Scientist: The target is a DUF3168 domain-containing protein from unclassified Caudoviricetes.

Target sequence: MTPNMISAVEAFALTVMAGPYSSIPCIMSGQAVPEKAKTYVRFWVIPSEDVMPIGLGEDAKSRNVGIVQVDVYGPKDKGAGQTGNIAEYIRKQFHRLPLAVGSEGWVVFKDAGVKDMGDLGEEHRQMMRVPYRYDFKTA

Starting nanobody, numbered sequentially along its chain: QVQLQESGGGLVQPGGSLRLSCAASGFTDDILASRWYRQAPGEEREFVAFIFLGGGNTNYADSVKGRFTISRDNGKNTLYLQMNSLKPEDTAVYFCVAVSKSYKISWGQGTQVTVSS

Predicted structure:
Amino acid sequence: MTPNMISAVEAFALTVMAGPYSSIPCIMSGQAVPEKAKTYVRFWVIPSEDVMPIGLGEDAKSRNVGIVQVDVYGPKDKGAGQTGNIAEYIRKQFHRLPLAVGSEGWVVFKDAGVKDMGDLGEEHRQMMRVPYRYDFKTA
Amino acid sequence: QVQLQESGGGLVQPGGSLRLSCAASGFTDDILASRWYRQAPGEEREFVAFIFLGGGNTNYADSVKGRFTISRDNGKNTLYLQMNSLKPEDTAVYFCVAVSKSYKISWGQGTQVTVSS
Repeated sequence: MTPNMISAVEAFALTVMAGPYSSIPCIMSGQAVPEKAKTYVRFWVIPSEDVMPIGLGEDAKSRNVGIVQVDVYGPKDKGAGQTGNIAEYIRKQFHRLPLAVGSEGWVVFKDAGVKDMGDLGEEHRQMMRVPYRYDFKTA
Repeated sequence: QVQLQESGGGLVQPGGSLRLSCAASGFTDDILASRWYRQAPGEEREFVAFIFLGGGNTNYADSVKGRFTISRDNGKNTLYLQMNSLKPEDTAVYFCVAVSKSYKISWGQGTQVTVSS
């Protein structure tokens, strides 16, 4: 299978989590949260439906835009510090990152941000979001 | 049962070079991506280099750009970190991480690099 943008971004995210937070489950779209996980990360690539042409002639490419969202969950009794540290670590890895996809595709991440979403039930949640552009040659 | 083994560390003078190796065994599928970290005494682990093997793309920490190169062995599950123009600030334990095409993650135990006059 040719590499695609989602696969490249997910692999990057997994290597990010395998650093200082290797004990924390990183759950990709379509995967279940482990039953007993108290601290975990959910990862989403959210492309827009639209593909835009860019450039003219021989330099013509296609552009898809979207958002990577990463939710960091932890127990509410730990407060915002634990989840915030994890979210800030992830934010720094994605902030303004260029990531090539295959021979002629590029994902360029824009400014990454973190928002404290507060408590929901027994969990505290931090949300990291980063807009991206994915430029590639059309088939 | 995936195992990573780092090697190639040691003592080197400032300005010298080392090549670290990260050998993977027990993978049933190909390595998709790899990352090197380092940790100096009393410091947090620091990103060094990343490679996505689907396209051969690399990223480096600003502190090592132009001096370090991450690469792979042709046809083998071995990854390298070539470290040139070494400085005392590069003294650390270096760890490699690999992600397989099935999204399995492996982490090595580290190799010591010491740069001193």

None of these binders has been made or tested, so structures and binding effects alike are predictions.

Does the first mutant, G54S/G55S/Y103L, gain or lose affinity?

Colleague: It is predicted to gain affinity and becomes the best design so far. In CDR2, the glycines only graze target G102, whereas S54 and S55 hydrogen-bond to the backbone of target G102 and A100, respectively. In CDR3, L103 gives up the tyrosine's hydrogen bond to target E10 but keeps packing against E10 and L14 and adds A11. Binder N57 also gains a hydrogen bond to the target's A100 backbone. Either loop could be responsible.

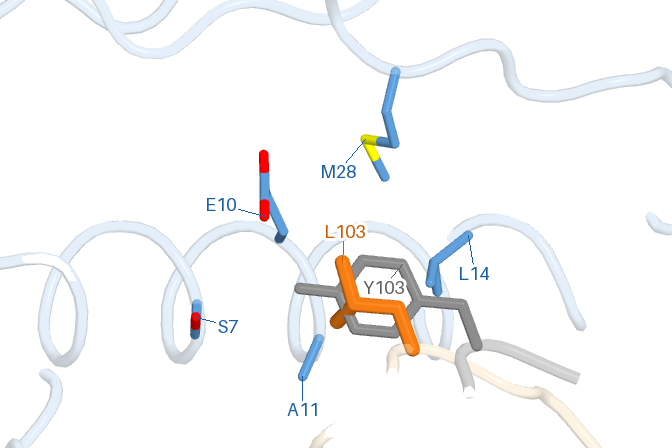
Y103L beside target E10, A11 and L14, with the old side chain gray, the new one orange and target residues blue. Each close-up shows one of several predicted models, with close polar atoms joined by dashes; some don't hold up in repeat predictions, and the text doesn't count them.

Scientist: Does adding F52W/L103S tighten or loosen the modelled complex?

Colleague: It loosens it severely, leaving no reliable binding pose, and is dropped. F52 in CDR2 rests against target A8, L99 and A100, where tryptophan may be too bulky. Serine at 103 would remove most of the nonpolar surface covering target L14. Either could do the damage.

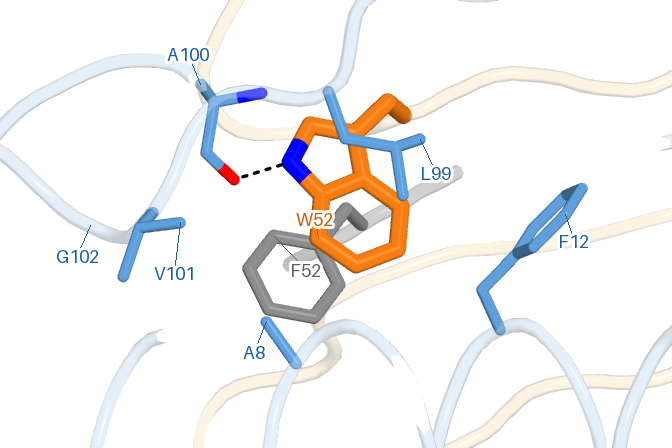
F52W near target A8, F12, L99 and A100.

Scientist: How would you rate A33I, in CDR1, for affinity?

Colleague: Positive, most likely: predicted binding improves, and this becomes the best design so far. Alanine hardly reaches target A11 and T15, while isoleucine packs against both and against F12. As the only substitution, it earns the credit, probably by filling spare room against the target's first helix.

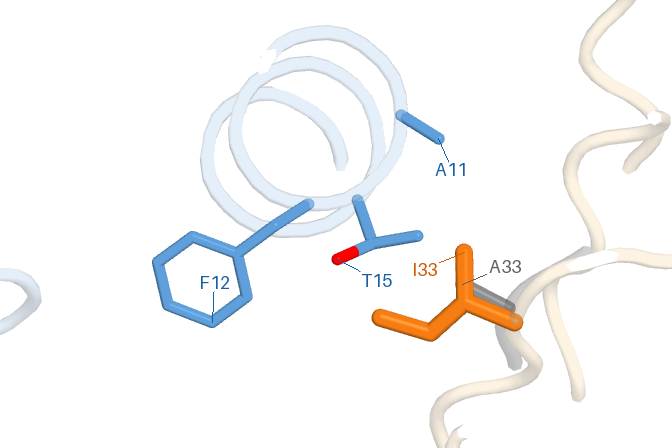
A33I with target A11, F12 and T15.

Scientist: Is affinity gained or lost with F52Y/S54N/V99I?

Colleague: Much is predicted to be lost, and no convincing pose remains. Tyrosine would put a hydroxyl near target A8 and L99, a nonpolar patch. Asparagine enlarges S54, which by now only skims the target's V101 to S103. Isoleucine adds bulk in CDR3 where V99 already meets target A11, L14 and T15. Crowding is plausible, but I can't say where. The A33I design stays.

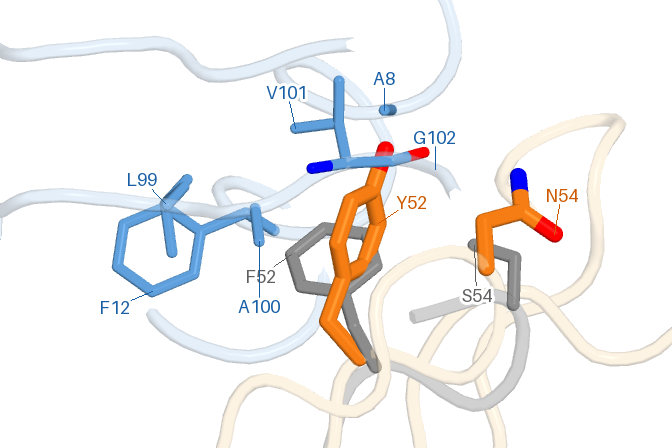
F52Y and S54N laid onto the earlier pose, near target A8, L99 and G102.

Scientist: Does L103K make the modelled complex tighter or looser?

Colleague: Neither; it is about the same, so leucine stays. Lysine forms a salt bridge with target E10, still packs on E10 and L14, and exchanges contact with A11 for S7. Its long aliphatic stem can partly stand in for leucine, while the cost of taking charged groups out of water may cancel the salt bridge's benefit.

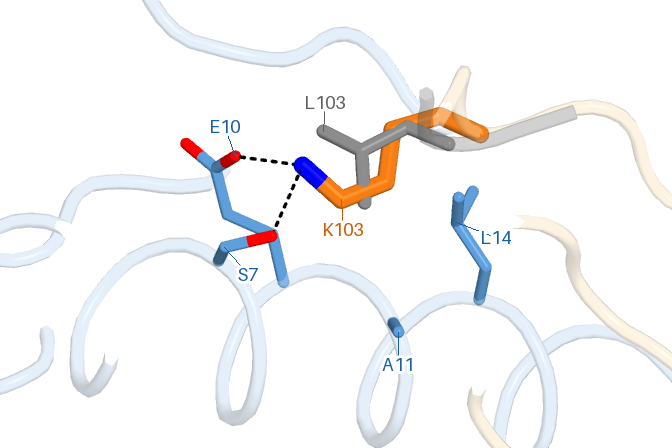
L103K with target S7, E10, A11 and L14.

Scientist: Is F50L/N57T/I105L positive, negative or null for affinity?

Colleague: Most likely strongly negative, since the prediction finds no dependable pose, and it is set aside. In CDR2, F50 spans target F12 and L99, and N57 hydrogen-bonds to the backbone of target A100. Leucine and threonine may be too short for those jobs. In CDR3, I105L shifts the branching of a side chain that lies on target L14. Their separate effects are unknown.

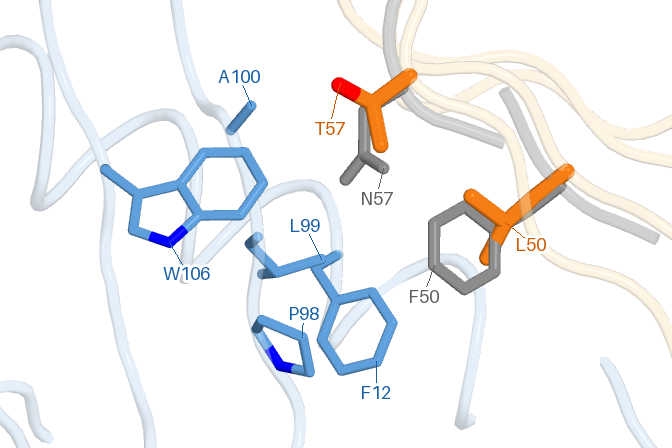
N57T and F50L laid onto the earlier pose, near target F12, L99 and A100.

Scientist: Does R35Q/V97I gain or lose affinity against the best design so far?

Colleague: It is predicted to lose a great deal, with no trustworthy pose, and isn't kept. Binder R35, in CDR1, lies across target T15 and V16 and hydrogen-bonds to Q93. Glutamine is shorter and may not manage both. Isoleucine could also crowd target A18, which binder V97 already touches from the base of CDR3.

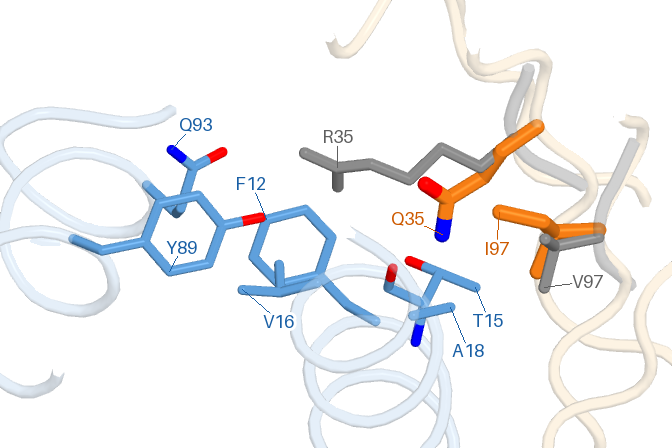
R35Q and V97I laid onto the earlier pose, near target T15, V16, A18 and Q93.

Scientist: In the model, does I33V/F50Y/S54T tighten or loosen the complex?

Colleague: It loosens it greatly and is discarded, though a pose survives. V33 no longer reaches target F12, and Y50 keeps F12 but loses target L99. Binder F52 comes off target A8, and binder S55 and N57 stop packing on A100. T54 gains a hydrogen bond to the target's G102 backbone, and binder L32 picks up S7, but these apparently can't offset the lost packing.

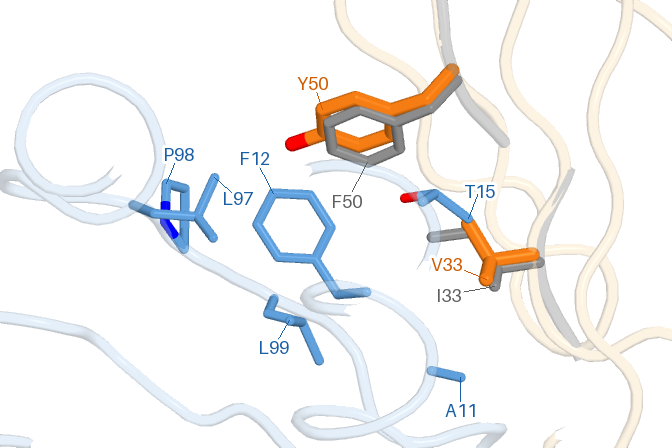
I33V and F50Y with target A11, F12, T15 and L99.

Scientist: What rating does N59H, in CDR2, get for affinity?

Colleague: Very negative, most likely; the modelled complex has no credible pose, so asparagine stays. N59 only brushes target L97, so its contacts don't explain a loss this large. The histidine ring might fit poorly at the rim or disturb neighbouring binder residues.

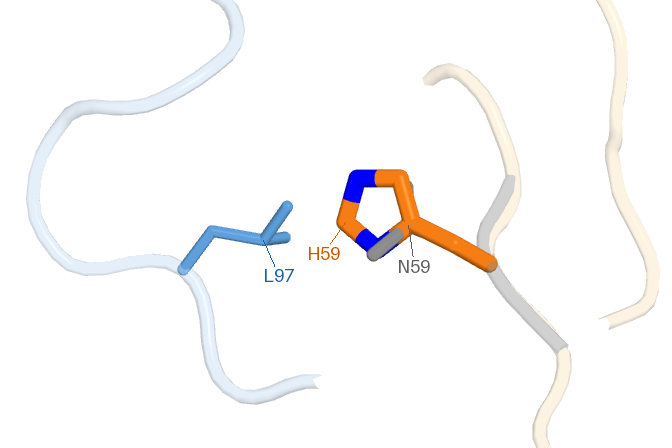
N59H laid onto the earlier pose, beside target L97.

Scientist: Does affinity rise or fall with I33N/R35M/V97E?

Colleague: It is predicted to fall sharply, without a reliable pose, and the mutant is dropped. Asparagine brings a polar amide to the patch of target A11, F12 and T15. Methionine can't reproduce arginine's hydrogen bond to target Q93. Glutamate risks burying a charge against target A18. Each is a plausible liability.

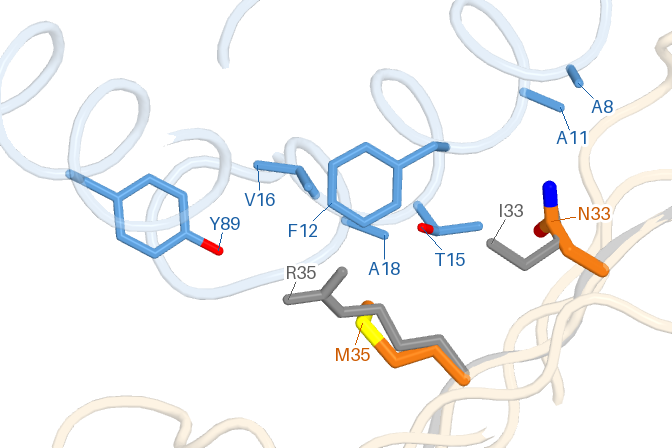
R35M and I33N laid onto the earlier pose, near target A11, F12, T15 and V16.

Scientist: Is the modelled complex tighter or looser with S54Y?

Colleague: Far looser, with no convincing pose, so serine is retained. S54 makes only glancing contact with the target's V101 to S103, but light contact needn't mean free space. An aromatic ring may collide with that stretch or reshape CDR2.

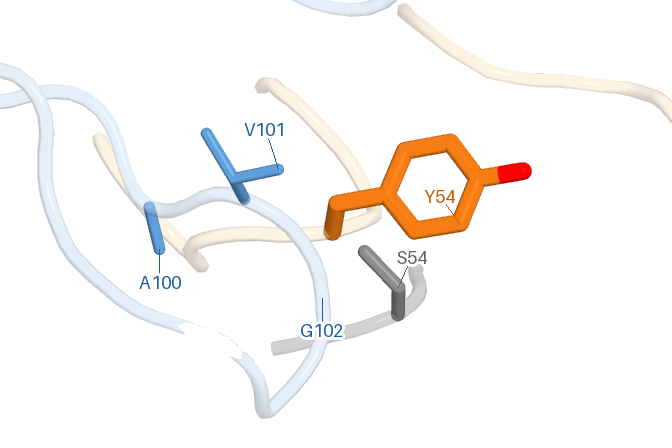
S54Y near target A100, V101 and G102.

Scientist: How does L32Y/I33Q, both in CDR1, rate for affinity?

Colleague: Most likely heavily negative: no dependable pose is predicted, and it isn't carried forward. L32 and I33 both lean on target A11, with I33 also covering F12 and T15. A large ring and a polar amide may suit this mostly nonpolar helix face poorly, though I can't divide the blame.

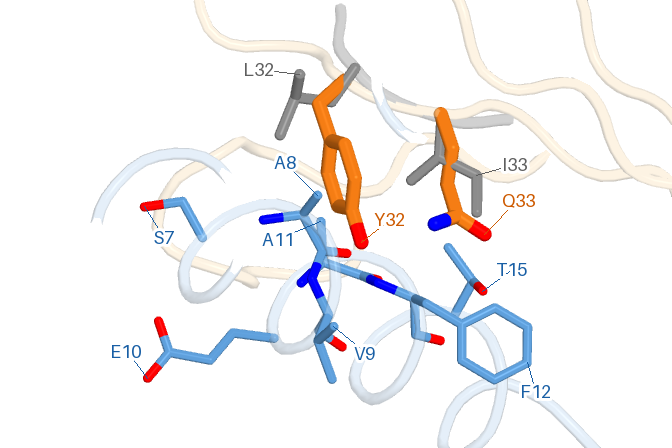
L32Y and I33Q laid onto the earlier pose, near target A8, A11, F12 and T15.

Scientist: Does S54I gain or lose affinity?

Colleague: It is predicted to lose heavily, again without a credible pose, and serine stays. Isoleucine replaces a small polar group near target G102 with a branched, greasy one. Every mutant that enlarges S54 fares badly, and tyrosine and isoleucine do so alone. That suggests a size limit, although the sparse contacts don't establish one.

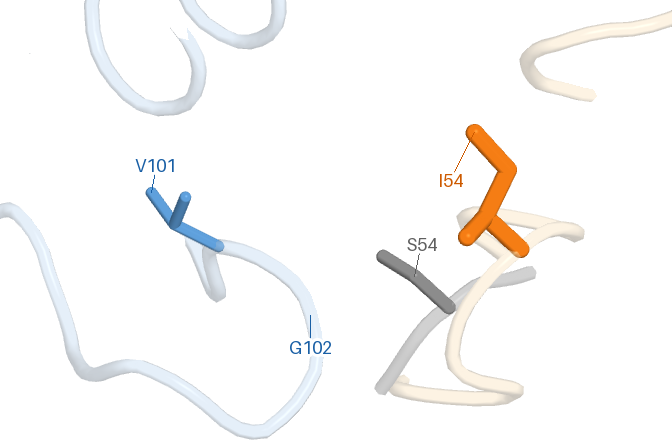
S54I beside target V101 and G102.

Scientist: Does F52M/V99A tighten or loosen the modelled complex?

Colleague: It tightens it, giving a new best design so far. M52 keeps target L99 but lets go of A8, and binder A99 keeps target A11 but releases L14 and T15. Binder L32 gains target S7, L103 trades A11 for M28, and S55 leaves A100 and G102. Lost contacts don't readily explain a gain. Perhaps slimmer side chains let the binder settle better, but neither substitution is tried alone.

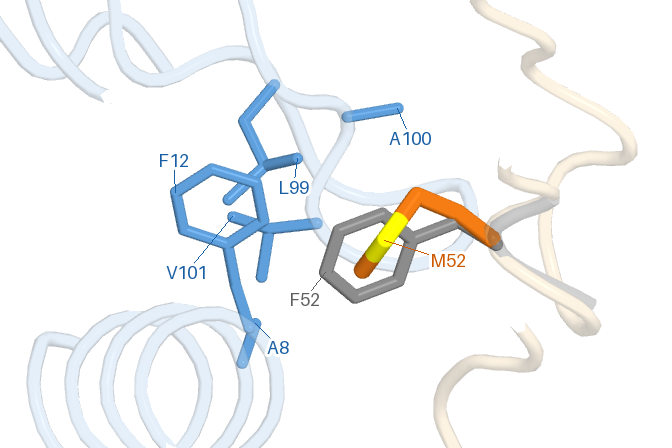
F52M near target A8, F12 and L99.

Scientist: On that design, is R35K positive, negative or null for affinity?

Colleague: Strongly negative, most likely, so arginine stays. In the predicted complex, lysine has no lasting target contact, giving up T15, V16 and the hydrogen bond to Q93. Framework Y37 also loses its bond to the target's G19 backbone, framework E44 leaves target P20, and L103 leaves target M28. Since the charge is conserved, arginine's reach and flat, hydrogen-bonding guanidinium group are probably what matter.

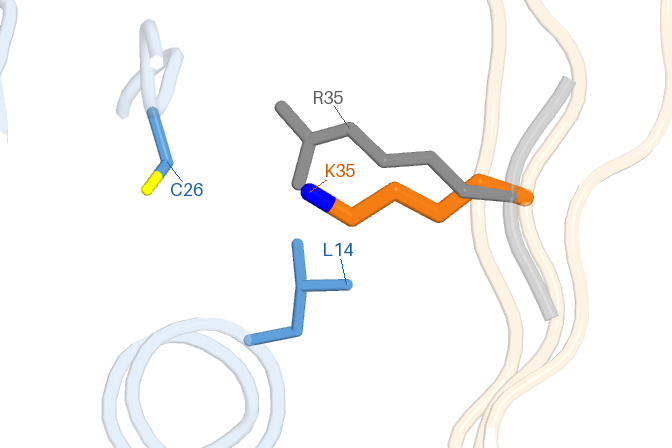
R35K with the old binder laid onto the new pose, showing target L14 and C26.

Scientist: Does R35T/N59Y/V97M gain or lose affinity?

Colleague: The predicted loss is large, no reliable pose emerges, and the mutant is set aside. Threonine is probably too short to reach target Q93, while tyrosine and methionine add bulk beside target L97 and A18, respectively. Given the lysine result, losing R35 might be enough, but the others could contribute.

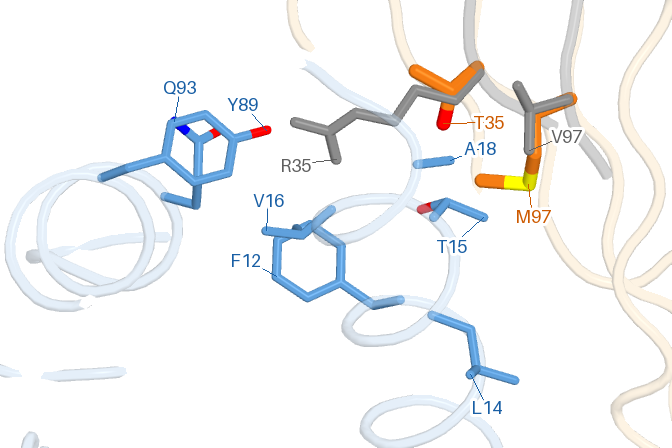
R35T and V97M laid onto the earlier pose, near target T15, V16, A18 and Q93.

Scientist: In the model, does L32Q/M52F/L103Y tighten or loosen the complex?

Colleague: It loosens it greatly and isn't kept. Q32 only grazes target S7, A8 and A11, losing leucine's packing. Y103 touches target S7 instead of E10, L14 and M28. F52 regains target A8 and A100, yet binder F50 loses target L99 and N57 loses its hold on A100. F52 and Y103 both belong to the starting design, so their effects may depend on their neighbours.

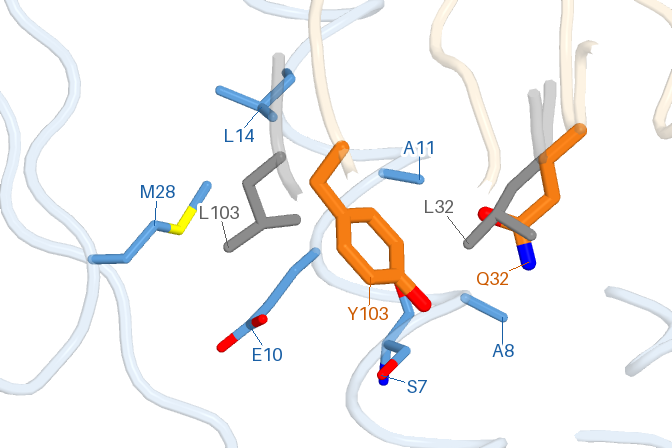
L103Y and L32Q with target S7, E10, A11, L14 and M28.

Scientist: Which design is best overall?

Colleague: The one carrying A33I/F52M/G54S/G55S/V99A/Y103L, which is predicted to bind far better than the start, with a well-defined interface.

Final sequence: QVQLQESGGGLVQPGGSLRLSCAASGFTDDILISRWYRQAPGEEREFVAFIMLSSGNTNYADSVKGRFTISRDNGKNTLYLQMNSLKPEDTAVYFCVAASKSLKISWGQGTQVTVSS

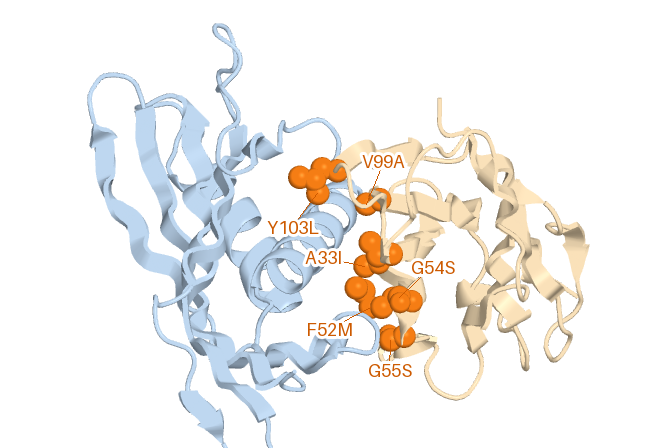
The final complex, with the target pale blue, the binder pale orange and side chains that differ from the start as orange spheres.

Scientist: What does this target want from a binder?

Colleague: The predictions favor close, mostly nonpolar coverage of its first helix. Binder L32, I33 and A99 surround target A11, with isoleucine at 33 the clearest single gain. L103 and I105 cover target L14, though lysine also serves at 103. V97 and framework W107 meet target A18.

Beside the helix, the predictions favor hydrophobic F50 and M52 against target L99, with N57 hydrogen-bonding to the target's A100 backbone. Position 35 wants arginine, reaching target Q93. Framework Y37 bonds to target Y89 and the backbone at the helix end, though it is never varied.

The predictions argue against replacing R35, even with lysine, enlarging S54, or putting histidine at 59. Polar residues at 32 and 33 and added bulk at 52, 97 and 99 also look unfavorable, but that evidence comes only from combined substitutions.